The starting design was a 113-residue nanobody, modelled against the helices and strand of one face of a response regulator from Brevibacillus.

Target sequence: MVKAILIDDERLALLHLKNMLEQVNLDVEVIGTFTDPLAAMHAVIEQKPDVVFADIYMPGIDGLEMGRQLKATAPEIEIVFVTGDERFVMDAFELQAFDYMMKPLGLGRLQKTMARLKKKAGPGEPNDSTATNSDCKSIHRAL

Starting nanobody: DVQLVESGGGLVQPGGSLRLSCAASESLSSIDMVAWYRQGPGEQRELVAVILDSGIAGYADSVKGRFTISRDNAKNMVYLLMSNLRPEDTAVYYCNRDSFGPWGQGTQVTVSS

Predicted complex (target, then binder):
Amino acid sequence: MVKAILIDDERLALLHLKNMLEQVNLDVEVIGTFTDPLAAMHAVIEQKPDVVFADIYMPGIDGLEMGRQLKATAPEIEIVFVTGDERFVMDAFELQAFDYMMKPLGLGRLQKTMARLKKKAGPGEPNDSTATNSDCKSIHRAL
Amino acid sequence: DVQLVESGGGLVQPGGSLRLSCAASESLSSIDMVAWYRQGPGEQRELVAVILDSGIAGYADSVKGRFTISRDNAKNMVYLLMSNLRPEDTAVYYCNRDSFGPWGQGTQVTVSS
Repeated sequence: MVKAILIDDERLALLHLKNMLEQVNLDVEVIGTFTDPLAAMHAVIEQKPDVVFADIYMPGIDGLEMGRQLKATAPEIEIVFVTGDERFVMDAFELQAFDYMMKPLGLGRLQKTMARLKKKAGPGEPNDSTATNSDCKSIHRAL
Repeated sequence: DVQLVESGGGLVQPGGSLRLSCAASESLSSIDMVAWYRQGPGEQRELVAVILDSGIAGYADSVKGRFTISRDNAKNMVYLLMSNLRPEDTAVYYCNRDSFGPWGQGTQVTVSS
């Protein structure tokens, strides 16, 4: 079961994304939705979801800066940006976002992302890390 | 893991063009983001361009308007078309799916008169 937190200052966007995640039927549990990025960061650190879905444009701290802070403090948590603006794909890649998705979000696009995420998080992933958890290189894609 | 192998570098005159290739060992459709990086002599590796499976692309300011990244999922290829090349574009070019590696051998581009 993949645990997700959704962050978007627009409540209707949160409801839409939640409904789409439930439709893909990928064993996803939305454990929180937030319109305030600071409240969201507190919840992410406390609840330790597997993935955060975040818009980039939000009042206060933007989603890119929030993503950088989460990667610095909890690098095991994956970040997927869902945004109406394609101009930040370089920044998202540099902070090692798991994915970058454009609004309006397609169900098939979301299914691909969730399948990749489930594979990475799966218990069948070999403990072939060459075994140093101290090697905090953040998450690299296995596929 | 998907492995990415770079090719297509060479020696070119200023103003010239080259197309770099990045061949994936498995289906590229399972990889959402692929990027080109470069590392010039004595410099840090820098991100040059990124392309998503959707075809959305981003570029560093230093290459915007001169370089074009593209992908062909049917051929498992990502390309970097470099036009109007300048001596400062001289570097080893790498393709990768993330920022940390592992890095391939890269492909050398040398822009010299």

Numbered sequentially rather than by an antibody scheme, binder residues M33, A35, Y37, L47 and V50 gathered around the target's helical F93. In CDR2, L52 and I56 lay against target V89, Y100 and M102, while binder D32 and D53 formed salt bridges with target R109 and K112, respectively. All structures and binding outcomes described here were computed predictions, not measurements.

Round 1 tested I56L in CDR2, where isoleucine rested on target M102. Predicted binding improved, and the variant became the current lead. Leucine reached target V89 and Y100 as well, and binder D32 gained a salt bridge to target R116. Moving the side chain's branch point outward probably suited this hydrophobic patch.

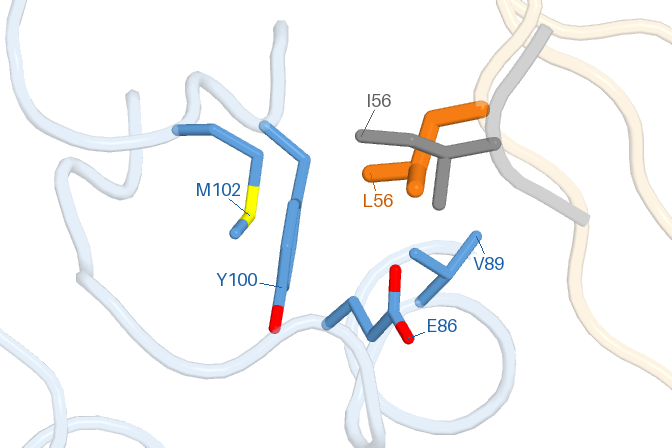
I56L beside target E86, V89, Y100 and M102, with the old side chain gray, the new one orange and the target blue. Throughout, dashed lines are the polar contacts of just the one model drawn; a bond that most other predictions lack is treated as absent in the text.

Round 2 made G58Y at a CDR2 glycine that only grazed target V89 and M90. Computed binding went down sharply, and the change was dropped. No reliable pose emerged; there may have been too little room for a ring.

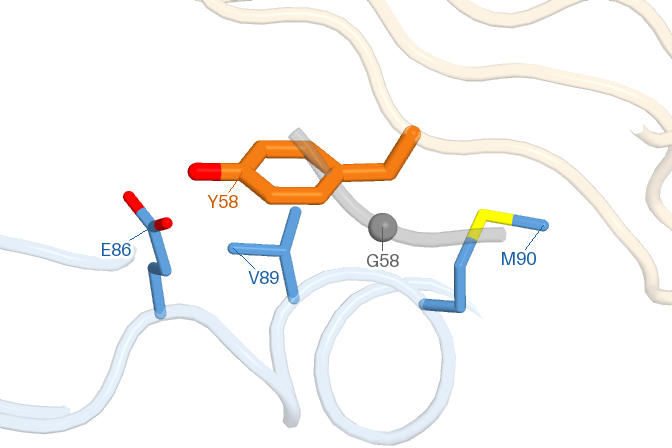
G58Y with target E86, V89 and M90.

In round 3, M33E+L56S replaced the CDR1 methionine lying on target F93 and D99, and the leucine on target V89, Y100 and M102. The result was a large predicted loss, and the nanobody could not be placed with confidence. Both changes removed hydrophobic surface, and glutamate may also have been repelled by D99.

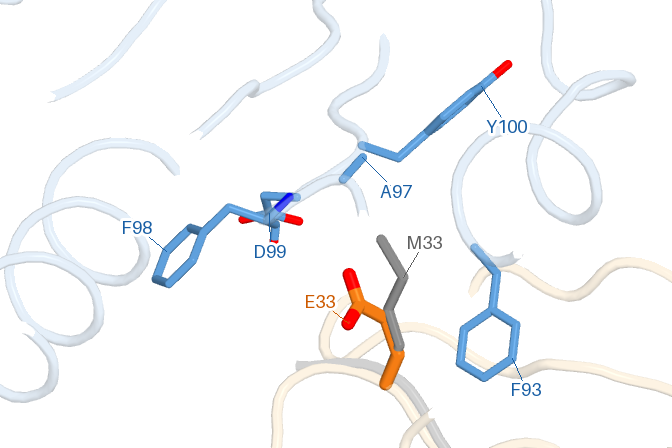
M33E laid onto the earlier pose, near target F93, D99 and Y100.

Round 4 tried D32G+G58F. The CDR1 aspartate paired with target R116, despite sitting near the like-charged D99, and G58 skimmed target V89 and M90. Predicted binding was greatly reduced, with no dependable pose. Given round 2, a ring at 58 might have been enough, although the missing charge could have contributed.

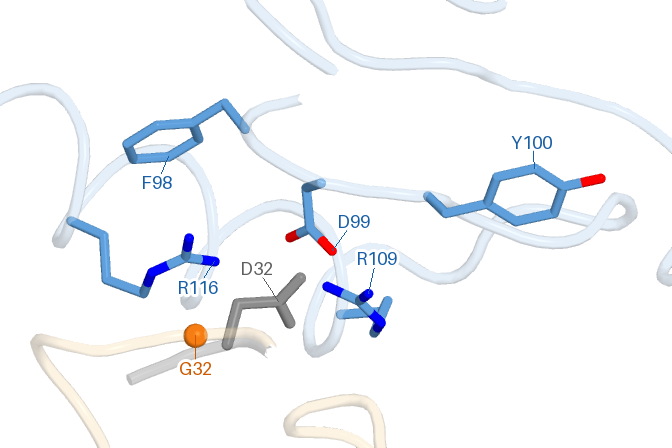
D32G with target D99, R109 and R116.

Round 5, L52S+D53K, altered CDR2 neighbours that respectively leaned on target Y100 and formed a salt bridge with target K112. Computed binding fell steeply, leaving the pose uncertain. Plausibly serine covered the ring poorly and lysine was repelled by the basic surface, but the effects were not separated.

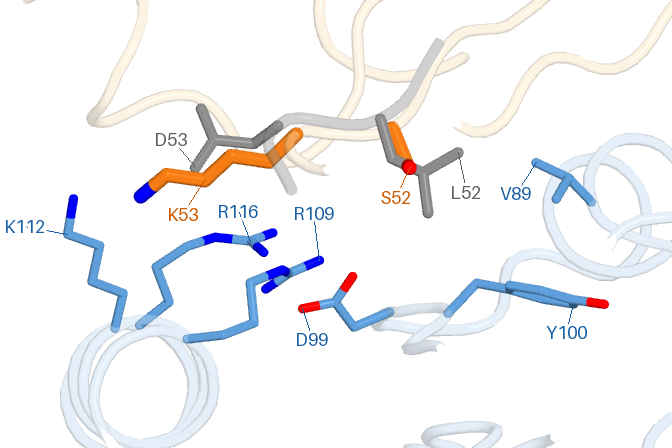
L52S+D53K with target Y100, R109, K112 and R116.

Round 6 made S99G+F100L in CDR3, where serine brushed target F93 and phenylalanine lay against target Q96. Predicted binding was reduced, so the I56L design remained the current lead. Glycine made no stable contact and leucine hardly reached Q96, suggesting a loop with less hold on the target.

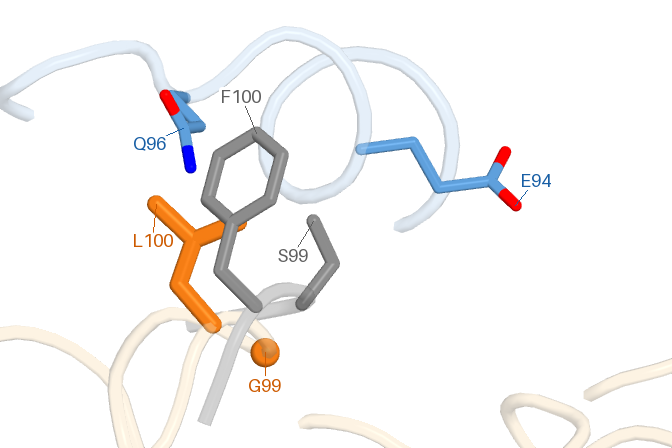
S99G+F100L with target E94 and Q96.

Round 7 combined S30D+R97D, at CDR1 and CDR3 positions in marginal contact with target R116 and F93, respectively. A predicted gain made this the current lead. D30 formed a salt bridge with target K119. D97 still scarcely met F93, but binder D98 now hydrogen-bonded to target Q96, and S99 settled against F93. The new charge pair, a better-seated CDR3 or both could have been responsible.

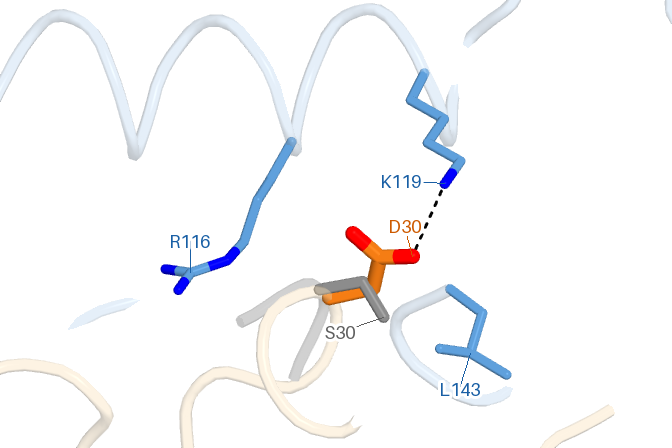
S30D with target R116, K119 and L143.

Round 8 introduced L56F at the leucine spanning target V89, Y100 and M102. Computed binding dropped markedly. The nanobody took a different pose, with phenylalanine against target E86, R87 and V89, which suggested that the ring did not fit the leucine's site.

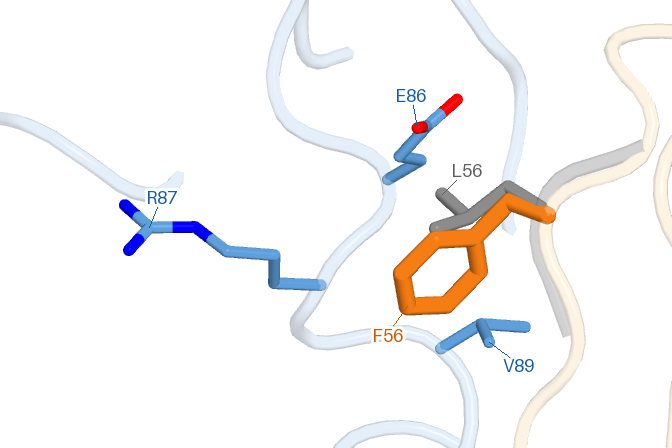
L56F with target E86, R87 and V89, the old binder laid onto the new pose.

In round 9, L56R replaced the same leucine on that hydrophobic patch. A large predicted loss followed, and no pose could be trusted. A long, charged side chain was probably costly to bury there.

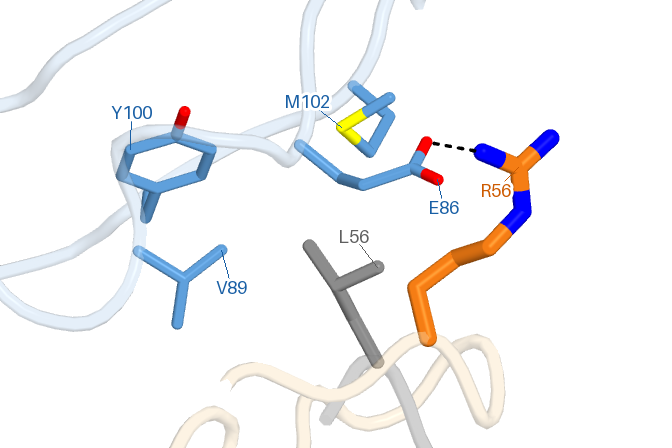
L56R with target E86, V89, Y100 and M102.

Round 10 tested M33D+D97R; the methionine touched target F93 and D99, and the aspartate lay at the edge of F93. Computed binding went down. The pose shifted, D33 made little contact with F93, and binder D30 and D32 lost their salt bridges to target K119 and R109, although D53 gained one to R109. Uncovering F93 was a plausible cause, but restoring arginine at 97 may also have mattered.

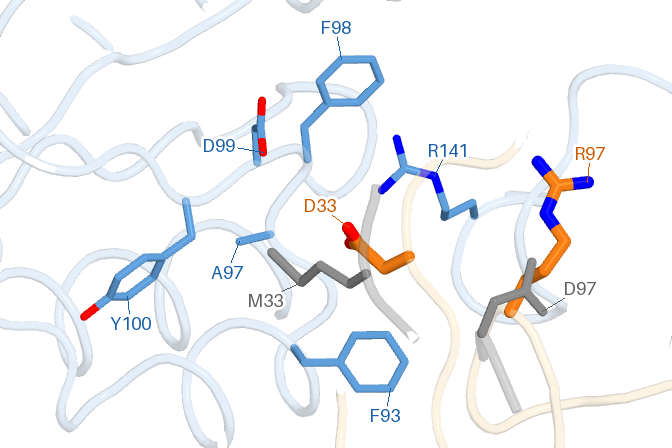
M33D+D97R with target F93, D99, Y100 and R141.

Round 11, L52W+L56V, exchanged two leucines that shared target Y100, with L56 also covering V89 and M102. Predicted binding was much reduced, and no convincing complex formed. Tryptophan may have been too bulky, valine too short, or both.

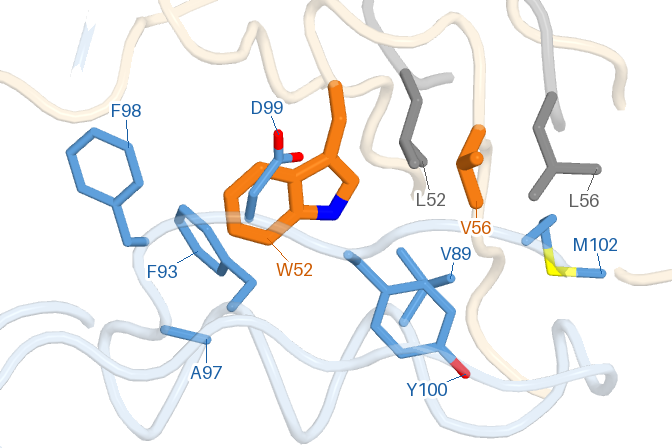
L52W+L56V with target V89, F93, Y100 and M102.

Round 12 made F100S at the CDR3 phenylalanine resting on target Q96. Computed binding went up, and the change joined the current lead. Serine hydrogen-bonded to Q96, whose amide apparently suited a small polar partner better than a hydrophobic ring.

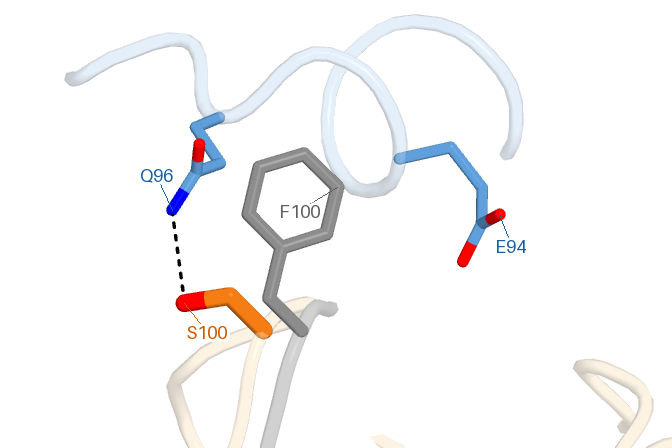
F100S with target E94 and Q96.

Round 13 tried L56W, again at the contact with target V89, Y100 and M102. The predicted loss was large. Tryptophan touched target E86 and M102 but gave up V89 and Y100. Like phenylalanine, it seemed too big to sit as leucine did.

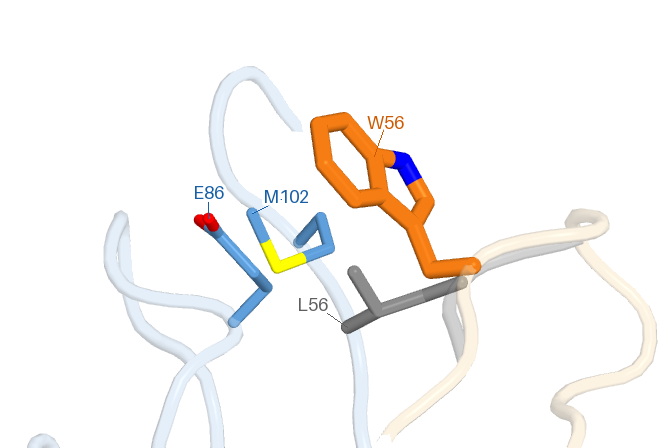
L56W with target E86 and M102, the old binder laid onto the new pose.

In round 14, Y59F removed the hydroxyl from a CDR2 tyrosine that only just reached target M90. Predicted binding was essentially unchanged, and the current lead kept its tyrosine. Phenylalanine was equally peripheral, so the hydroxyl probably mattered little. Binder M33 lost contact with target Y100 at no evident cost.

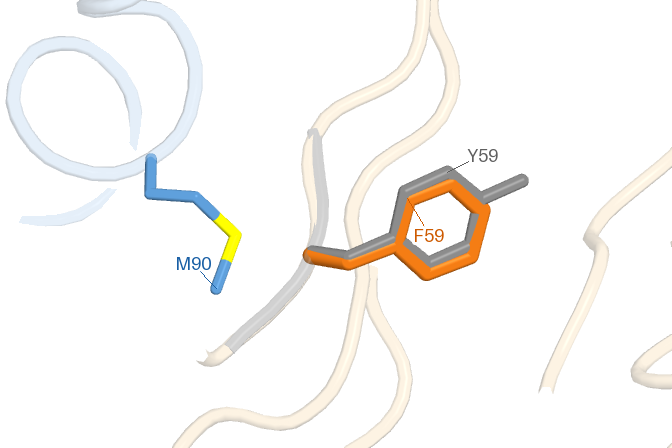
Y59F with target M90, the old binder laid onto the new pose.

Round 15 tested L56I+S99G. Leucine covered target V89, Y100 and M102, while S99 by now lay against target F93 and E94 and hydrogen-bonded to their backbone. Computed binding fell far below that of the current lead. Isoleucine missed Y100, glycine lost the backbone bonds, and binder D98 and S100 no longer bonded to target Q96. Round 1 had already favored leucine, and removing the serine probably loosened CDR3 as well.

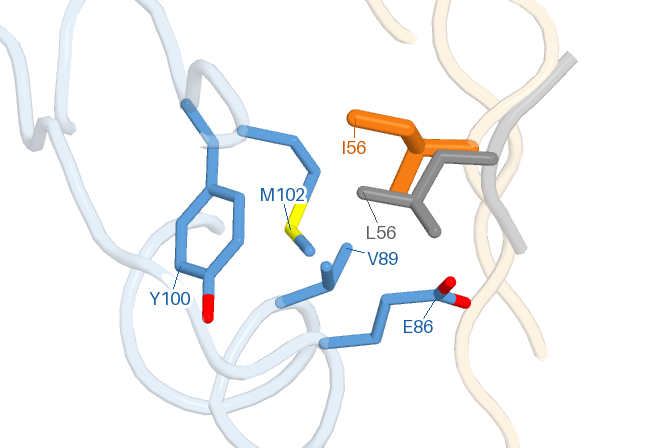
L56I with target E86, V89, Y100 and M102.

The best design overall came from round 12 and carried S30D+I56L+R97D+F100S. It had a confidently modelled interface and a large predicted gain over the start.

Final nanobody: DVQLVESGGGLVQPGGSLRLSCAASESLSDIDMVAWYRQGPGEQRELVAVILDSGLAGYADSVKGRFTISRDNAKNMVYLLMSNLRPEDTAVYYCNDDSSGPWGQGTQVTVSS

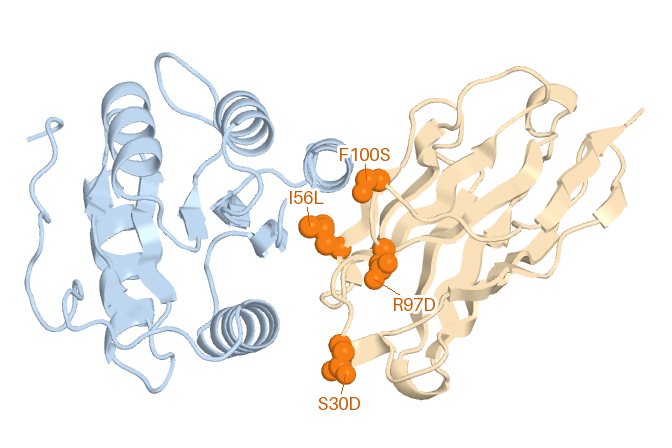
The final complex, with the target pale blue, the binder pale orange and the side chains that differ from the start as orange spheres.

For this target, the predictions favored a hydrophobic centre with polar edges. Binder M33, A35, Y37, L47 and V50 enclosed target F93, while L52 and L56 covered the adjoining patch of V89, Y100 and M102. The clearest evidence concerned position 56, where leucine did better than isoleucine and far better than phenylalanine, tryptophan or arginine.

At one edge, the models favored acidic binder residues, with D32 and D53 facing target R109, K112 and R116. D30 and D97 were supported only as a pair, and the bridge from D30 to target K119 was not among the final model's contacts. At the other edge, small hydrogen-bonding residues suited CDR3: D98 and S100 for target Q96, and S99 for the backbone of target F93 and E94.

The predictions argued against bulk or positive charge at binder position 56 and an aromatic ring at 58. More tentatively, because they were tested only in combination, they disfavored acids at 33, serine or tryptophan at 52, loss of the acids at 32 and 53, and glycine at 99.